The binder covers a surface of helices, strands and loops, with hydrophobic and charged side chains close together, on EIIA 2 of the phosphoenolpyruvate-dependent sugar phosphotransferase system from Negativicutes.

The target sequence, possibly a single domain: MELTKLLDREHIFLDTRVQSDKDAIHRLGEVLKQSGYINDKYIDAVLSREDEFPTGLQLSQQGIAIPHATPEGNVAENGIAVCRLTEPVYFHSMEDADDTVPVSMIFMLALKDANEHIDMLQKLFTMFQQEEQVEKLLTASTADDFQHAFLSALQ

The starting binder, a 91-residue minibinder: NKKEEKEELKEEIKKLRKLMITIQFFYLIIQDKLFFMMQDVKKRGGGGNEEAQKILEFLEEASQIVEEVYERVMKELKAELKKLEKKLEEQ

Every structure and every change in binding here is a computer prediction, with no laboratory measurement behind it. The binder's first helix lies across the target, and its second reaches the target's loop at Met94 and Glu95. All substitutions are in the binder, and each variant is built on and compared with the template, the best design up to that point.

## Variant 1: position 71

Lysine in place of Glu71 is predicted to bind better and enters the template. Neither side chain at this second-helix position touches the target steadily, and binder Lys14 and Lys78 actually lose contacts, so the interface does not explain the gain. The charge reversal may suit the acidic target loop around Glu95.

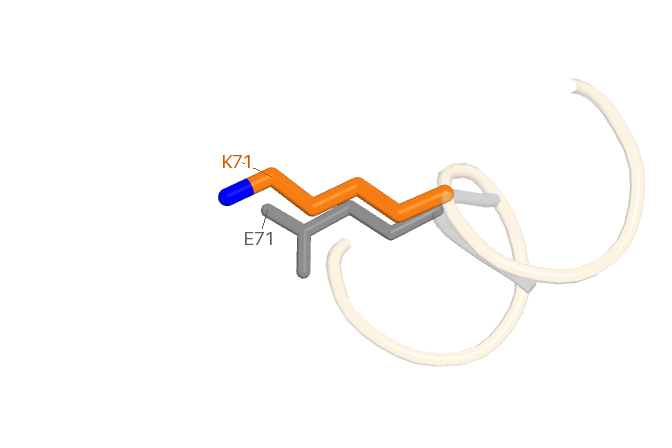
Lysine in place of Glu71, with the old side chain gray and the new one orange; target residues, blue in the close-ups, are too distant to appear here. Dashes in these pictures mark polar contacts in a single prediction; the description keeps to bonds found in a majority of the models.

## Variant 2: positions 21, 28, 32 and 39

Valine in place of Ile21, methionine in place of Leu28, glutamate in place of Asp32 and arginine in place of Gln39 are together expected to hurt greatly, and are dropped. Arg39 gains a salt bridge to target Glu72, and Glu32 keeps the one to Arg49. But Val21 leaves target Leu57, Met28 leaves His68, and binder Ile29 loses Ile118 and Leu121. Lost packing may outweigh the new charge pair.

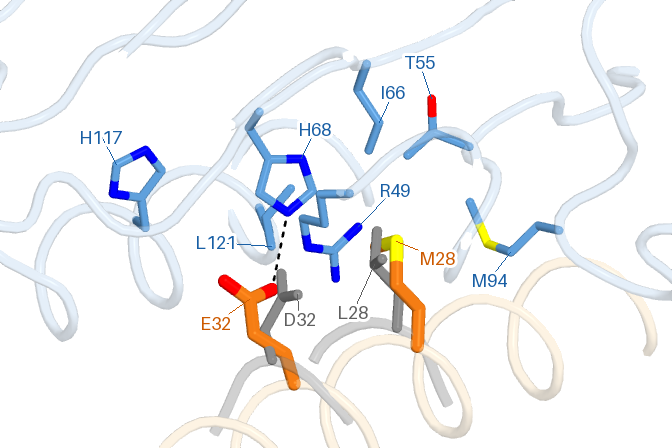
Methionine in place of Leu28 and glutamate in place of Asp32, near target Arg49, His68, Met94 and Leu121.

## Variant 3: positions 21 and 36

With lysine in place of Ile21 and leucine in place of Phe36, the design is predicted to bind far worse, and the template stands. No reliable complex emerges. In the template, Ile21 rests on target Leu57 and Phe36 covers Thr70, Ala114, His117 and Ile118, so a charge at the first site or a missing ring at the second could be responsible.

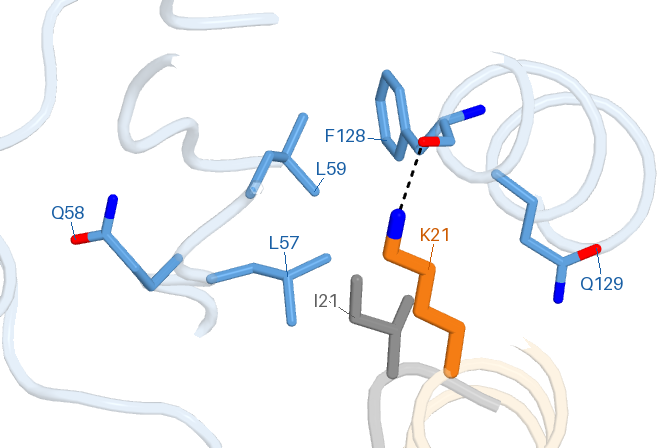
Lysine in place of Ile21, near target Leu57, Leu59, Phe128 and Gln129.

## Variant 4: position 39

Tyrosine in place of Gln39 leaves predicted binding about the same and is not adopted. Glutamine only grazes target Glu72, whereas the ring lies against both Thr70 and Glu72. Extra contact at this polar edge apparently adds little by itself.

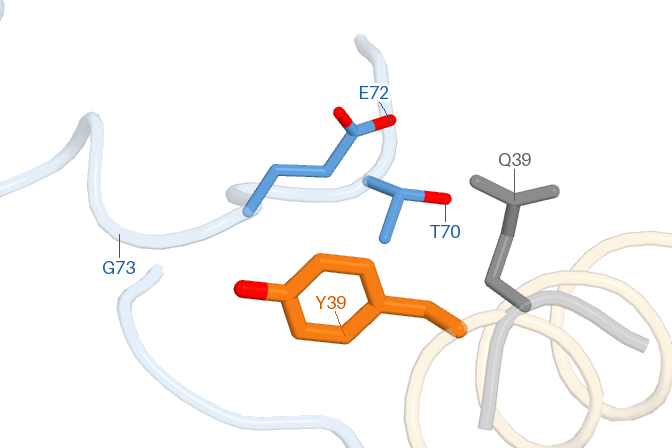
Tyrosine in place of Gln39, beside target Thr70, Glu72 and Gly73.

## Variant 5: position 28

Proline in place of Leu28 is expected to hurt severely, so leucine stays. It nestles among target Ile66, His68, Met94 and Leu121, while the proline variant cannot be placed with confidence. Proline lacks a backbone amide hydrogen and probably distorts the main binding helix.

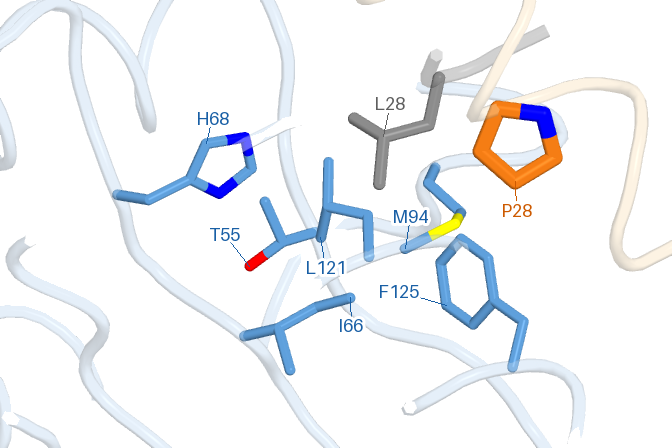
Proline in place of Leu28, near target Ile66, His68, Met94 and Leu121.

## Variant 6: positions 22, 37 and 78

A variant with glycine in place of Thr22, alanine in place of Met37 and arginine in place of Lys78 is predicted to bind better and becomes the template. Gly22 gives up threonine's packing on target Phe125 and its hydrogen bond to Gln129. Position 37 has no lasting target contact either way, and Arg78 keeps the salt bridge to Glu95 but loses Asp99. These losses leave the gain unexplained, though they suggest that the threonine is dispensable.

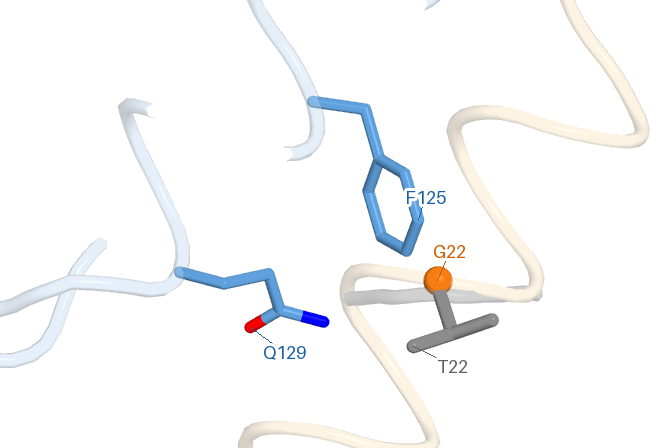
Glycine in place of Thr22, opposite target Phe125 and Gln129.

## Variant 7: positions 24, 29 and 32

Asparagine in place of Gln24, phenylalanine in place of Ile29 and threonine in place of Asp32 are expected to hurt badly as a set, and none is kept. Asn24 retains its neighbors, while Phe29 trades target Ile118 for Gln122. Thr32 loses both the salt bridge to target Arg49 and the hydrogen bond to His68, a plausible cause, though it is not tested alone.

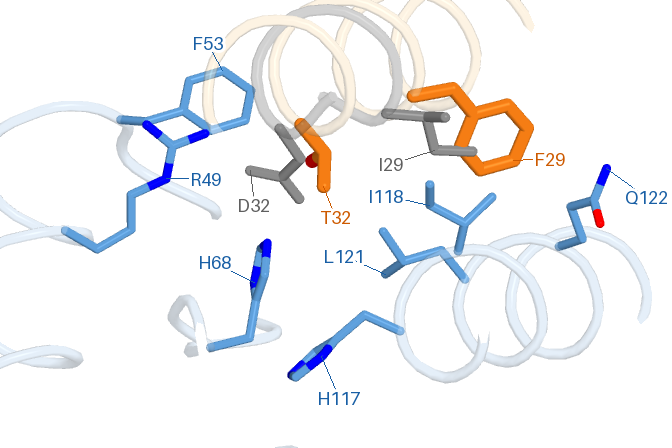
Threonine in place of Asp32 and phenylalanine in place of Ile29, near target Arg49, His68, Ile118 and Gln122.

## Variant 8: position 18

Arginine in place of Lys18 is predicted to bind worse and is set aside. The backbone hydrogen bond with target Gln129 survives, but lysine's packing against that residue goes. With the charge unchanged, side-chain shape seems the likelier reason.

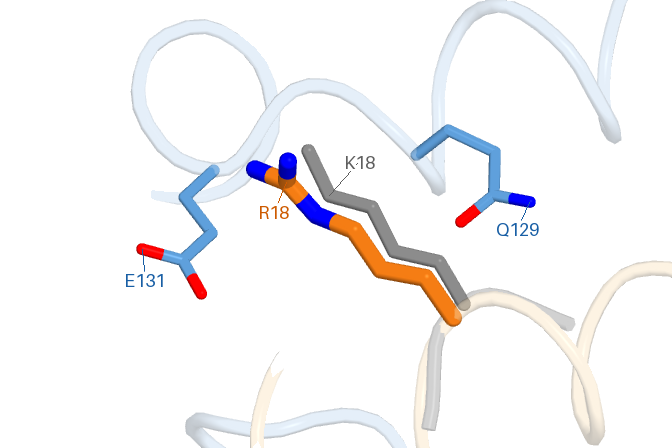
Arginine in place of Lys18, near target Gln129 and Glu131.

## Variant 9: position 21

Threonine in place of Ile21 is expected to hurt a great deal, and the template keeps isoleucine. Of target Leu57, Leu59 and Gln129, threonine reaches only the last, and binder Gln24 loses its hold on Met94 and Glu95. The site appears to need a sizable hydrophobic side chain, which also fits the variants carrying valine and lysine.

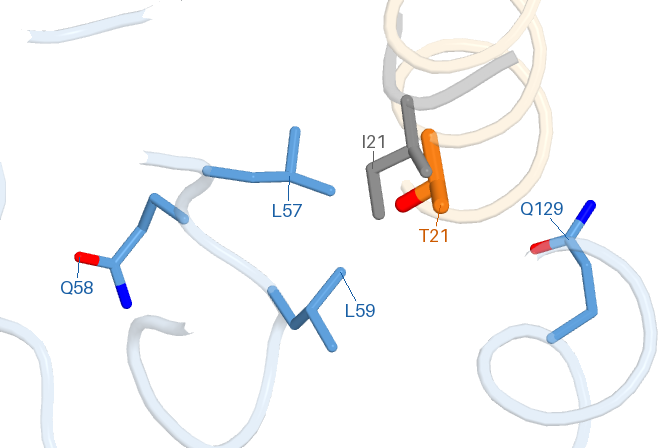
Threonine in place of Ile21, near target Leu57, Leu59 and Gln129.

## Variant 10: position 25

With asparagine in place of Phe25, the design is predicted to bind much worse and goes no further. The ring fills a pocket of target Leu57, Ile66, Leu124, Phe125 and Phe128, where asparagine touches only Phe125. A small polar amide probably leaves this hydrophobic hollow underfilled, and new contacts from binder Tyr27, Leu28 and Lys71 do not compensate.

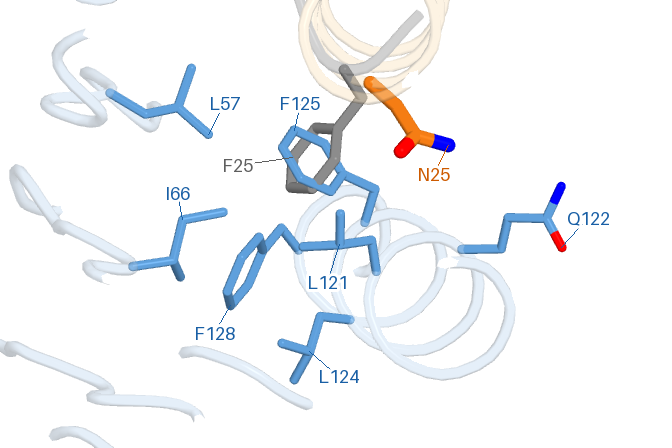
Asparagine in place of Phe25, facing target Leu57, Ile66, Leu124, Phe125 and Phe128.

## Variant 11: positions 25, 31, 36 and 78

Aspartate in place of Phe25, methionine in place of Gln31, isoleucine in place of Phe36 and tryptophan in place of Arg78 are jointly expected to hurt heavily, and all are discarded. With no dependable binding arrangement, new contacts cannot be read. A carboxylate in the hydrophobic pocket is the leading suspect, given the asparagine result, but the variant also removes side chains that meet target Phe53, Thr70, Ala114 and Glu95.

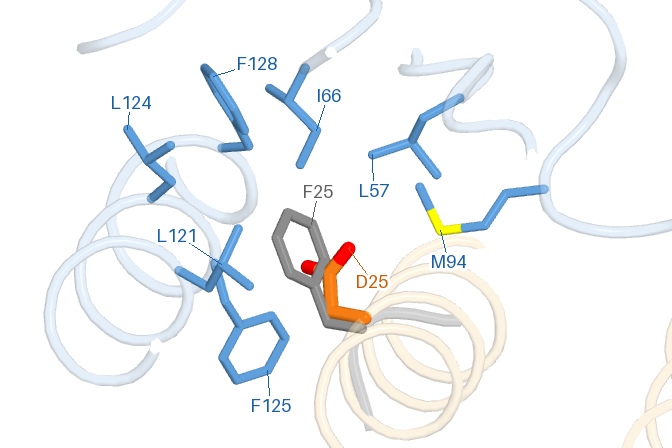
Aspartate in place of Phe25, with the variant laid onto the template's pose, among target Leu57, Ile66, Phe125 and Phe128.

## Variant 12: position 36

Tyrosine in place of Phe36 makes little predicted difference, so phenylalanine remains. The new ring keeps target Thr70 and Ala114 and also reaches His117 and Ile118. This patch seems to accommodate a hydroxyl without rewarding it.

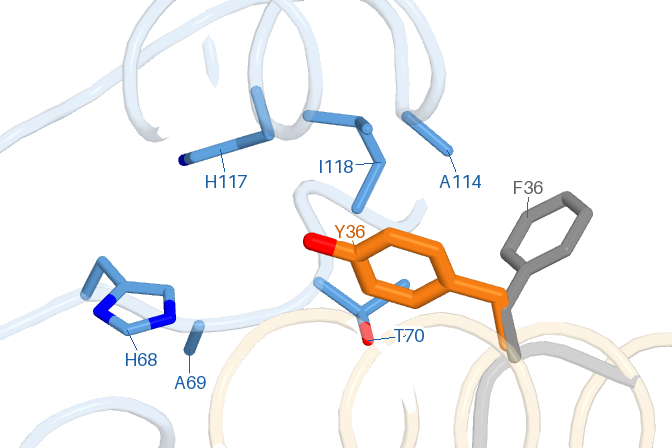
Tyrosine in place of Phe36, near target Thr70, Ala114, His117 and Ile118.

## Variant 13: positions 25, 29 and 36

Tyrosine in place of Phe25, alanine in place of Ile29 and tryptophan in place of Phe36 are predicted to bind about as well as the template, which is retained. Tyr25 shifts to target Leu121, Gln122 and Phe125, Ala29 loses Leu121 and only brushes Ile118, and Trp36 keeps Thr70 and Ala114. Binder Ile21 and Leu28 now meet target Phe125, and Ile21 also Phe128, so repacking may offset the losses.

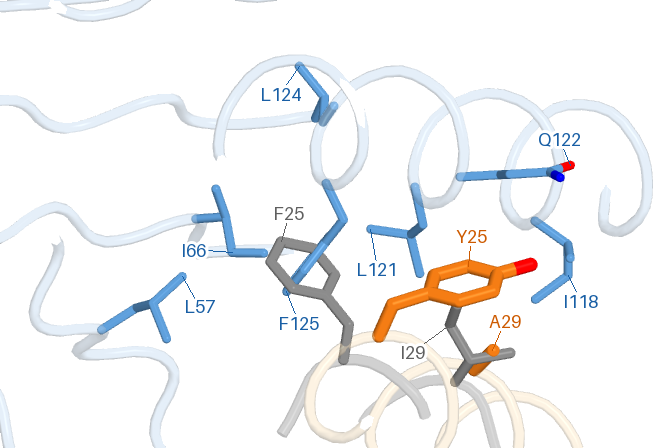
Tyrosine in place of Phe25 and alanine in place of Ile29, near target Ile118, Leu121, Gln122 and Phe125.

## Variant 14: positions 32 and 78

Glutamate in place of Asp32 with alanine in place of Arg78 is predicted to bind far worse, and neither is retained. Glu32 preserves the bonds to target Arg49 and His68 and adds Leu121, but binder Ile21 leaves Leu57, as though the longer side chain displaces the helix. Ala78 also forfeits the salt bridge to target Glu95. Either substitution could be at fault.

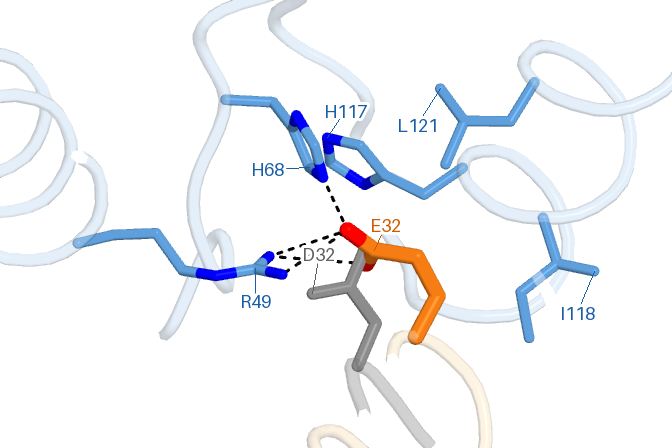
Glutamate in place of Asp32, near target Arg49, His68 and Leu121.

## Variant 15: positions 35 and 39

Glycine in place of Phe35 and tyrosine in place of Gln39 are expected to help, and both join the template. Position 35 no longer leans on target Arg49, Tyr39 lies against Thr70 and Glu72, and binder Phe36 gains Pro71. Because Tyr39 alone was neutral on an earlier template, removing the bulky Phe35 may be what lets this stretch settle against the loop.

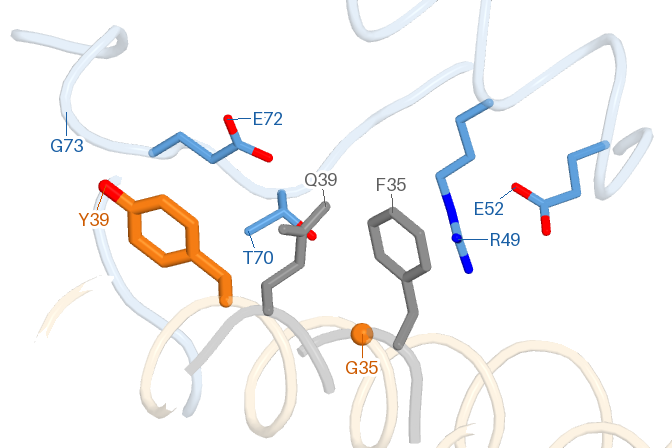
Tyrosine in place of Gln39 and glycine in place of Phe35, near target Arg49, Thr70 and Glu72.

## Variant 16: positions 24, 28, 35 and 70

With methionine in place of Gln24, glutamine in place of Leu28, alanine in place of Gly35 and histidine in place of Tyr70, the design is predicted to bind better, and all four are kept. Met24 holds the packing on target Leu57, Met94 and Glu95 without glutamine's hydrogen bond. Gln28 exchanges Ile66, His68 and Leu121 for hydrogen bonds to target Arg49 and the Pro54 backbone, while staying on Met94. Ala35, like glycine, just skims target Thr70 but should favor the helix, and His70 preserves the hydrogen bond to the Met94 backbone. The gain cannot be assigned to any single substitution.

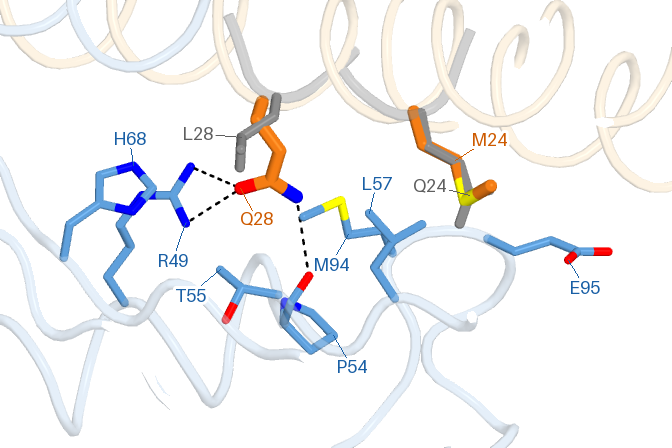
Glutamine in place of Leu28 and methionine in place of Gln24, near target Arg49, Pro54, Leu57, Met94 and Glu95.

## The resulting design

Variant 16 is the best overall, with a confidently modelled interface, and is predicted to bind far better than the starting binder.

Its sequence: NKKEEKEELKEEIKKLRKLMIGIMFFYQIIQDKLAFAMYDVKKRGGGGNEEAQKILEFLEEASQIVEEVHKRVMKELRAELKKLEKKLEEQ

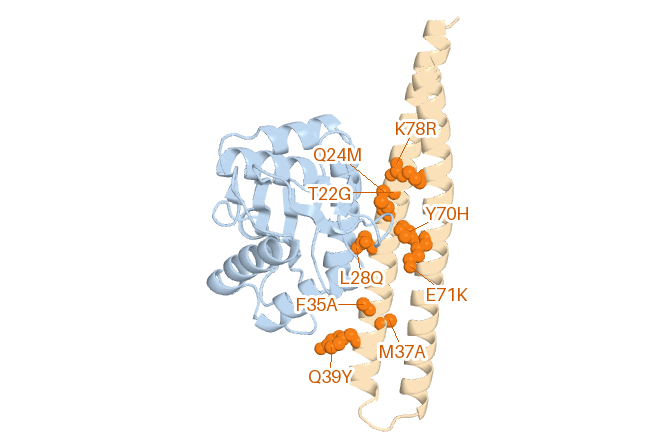
The whole final complex, with the target pale blue, the binder pale orange and side chains that differ from the start as orange spheres.

## What the target wants

The predictions favor a hydrophobic anchor on the binder's first helix: isoleucine at 21 against target Leu57, and an aromatic ring at 25, with phenylalanine filling the pocket between Leu57 and Phe125. Lysine is preferred to arginine at 18, beside target Gln129.

Evidence for the rest comes mostly from combined substitutions. It favors aspartate at 32 for target Arg49 and His68, an aromatic ring at 36 over Thr70 and Ala114, and a small residue at 35 paired with tyrosine at 39. Methionine fits at 24, and 28 accepts either leucine for packing or glutamine for hydrogen bonding. On the second helix, the favored designs have lysine at 71, a hydrogen-bond donor at 70 for the target's Met94 backbone, and a positive charge at 78 for Glu95.

The predictions argue against small polar or charged residues at 21 and 25, proline at 28 and, less certainly, replacing Asp32. Added contacts at the edge are not enough by themselves to improve predicted binding.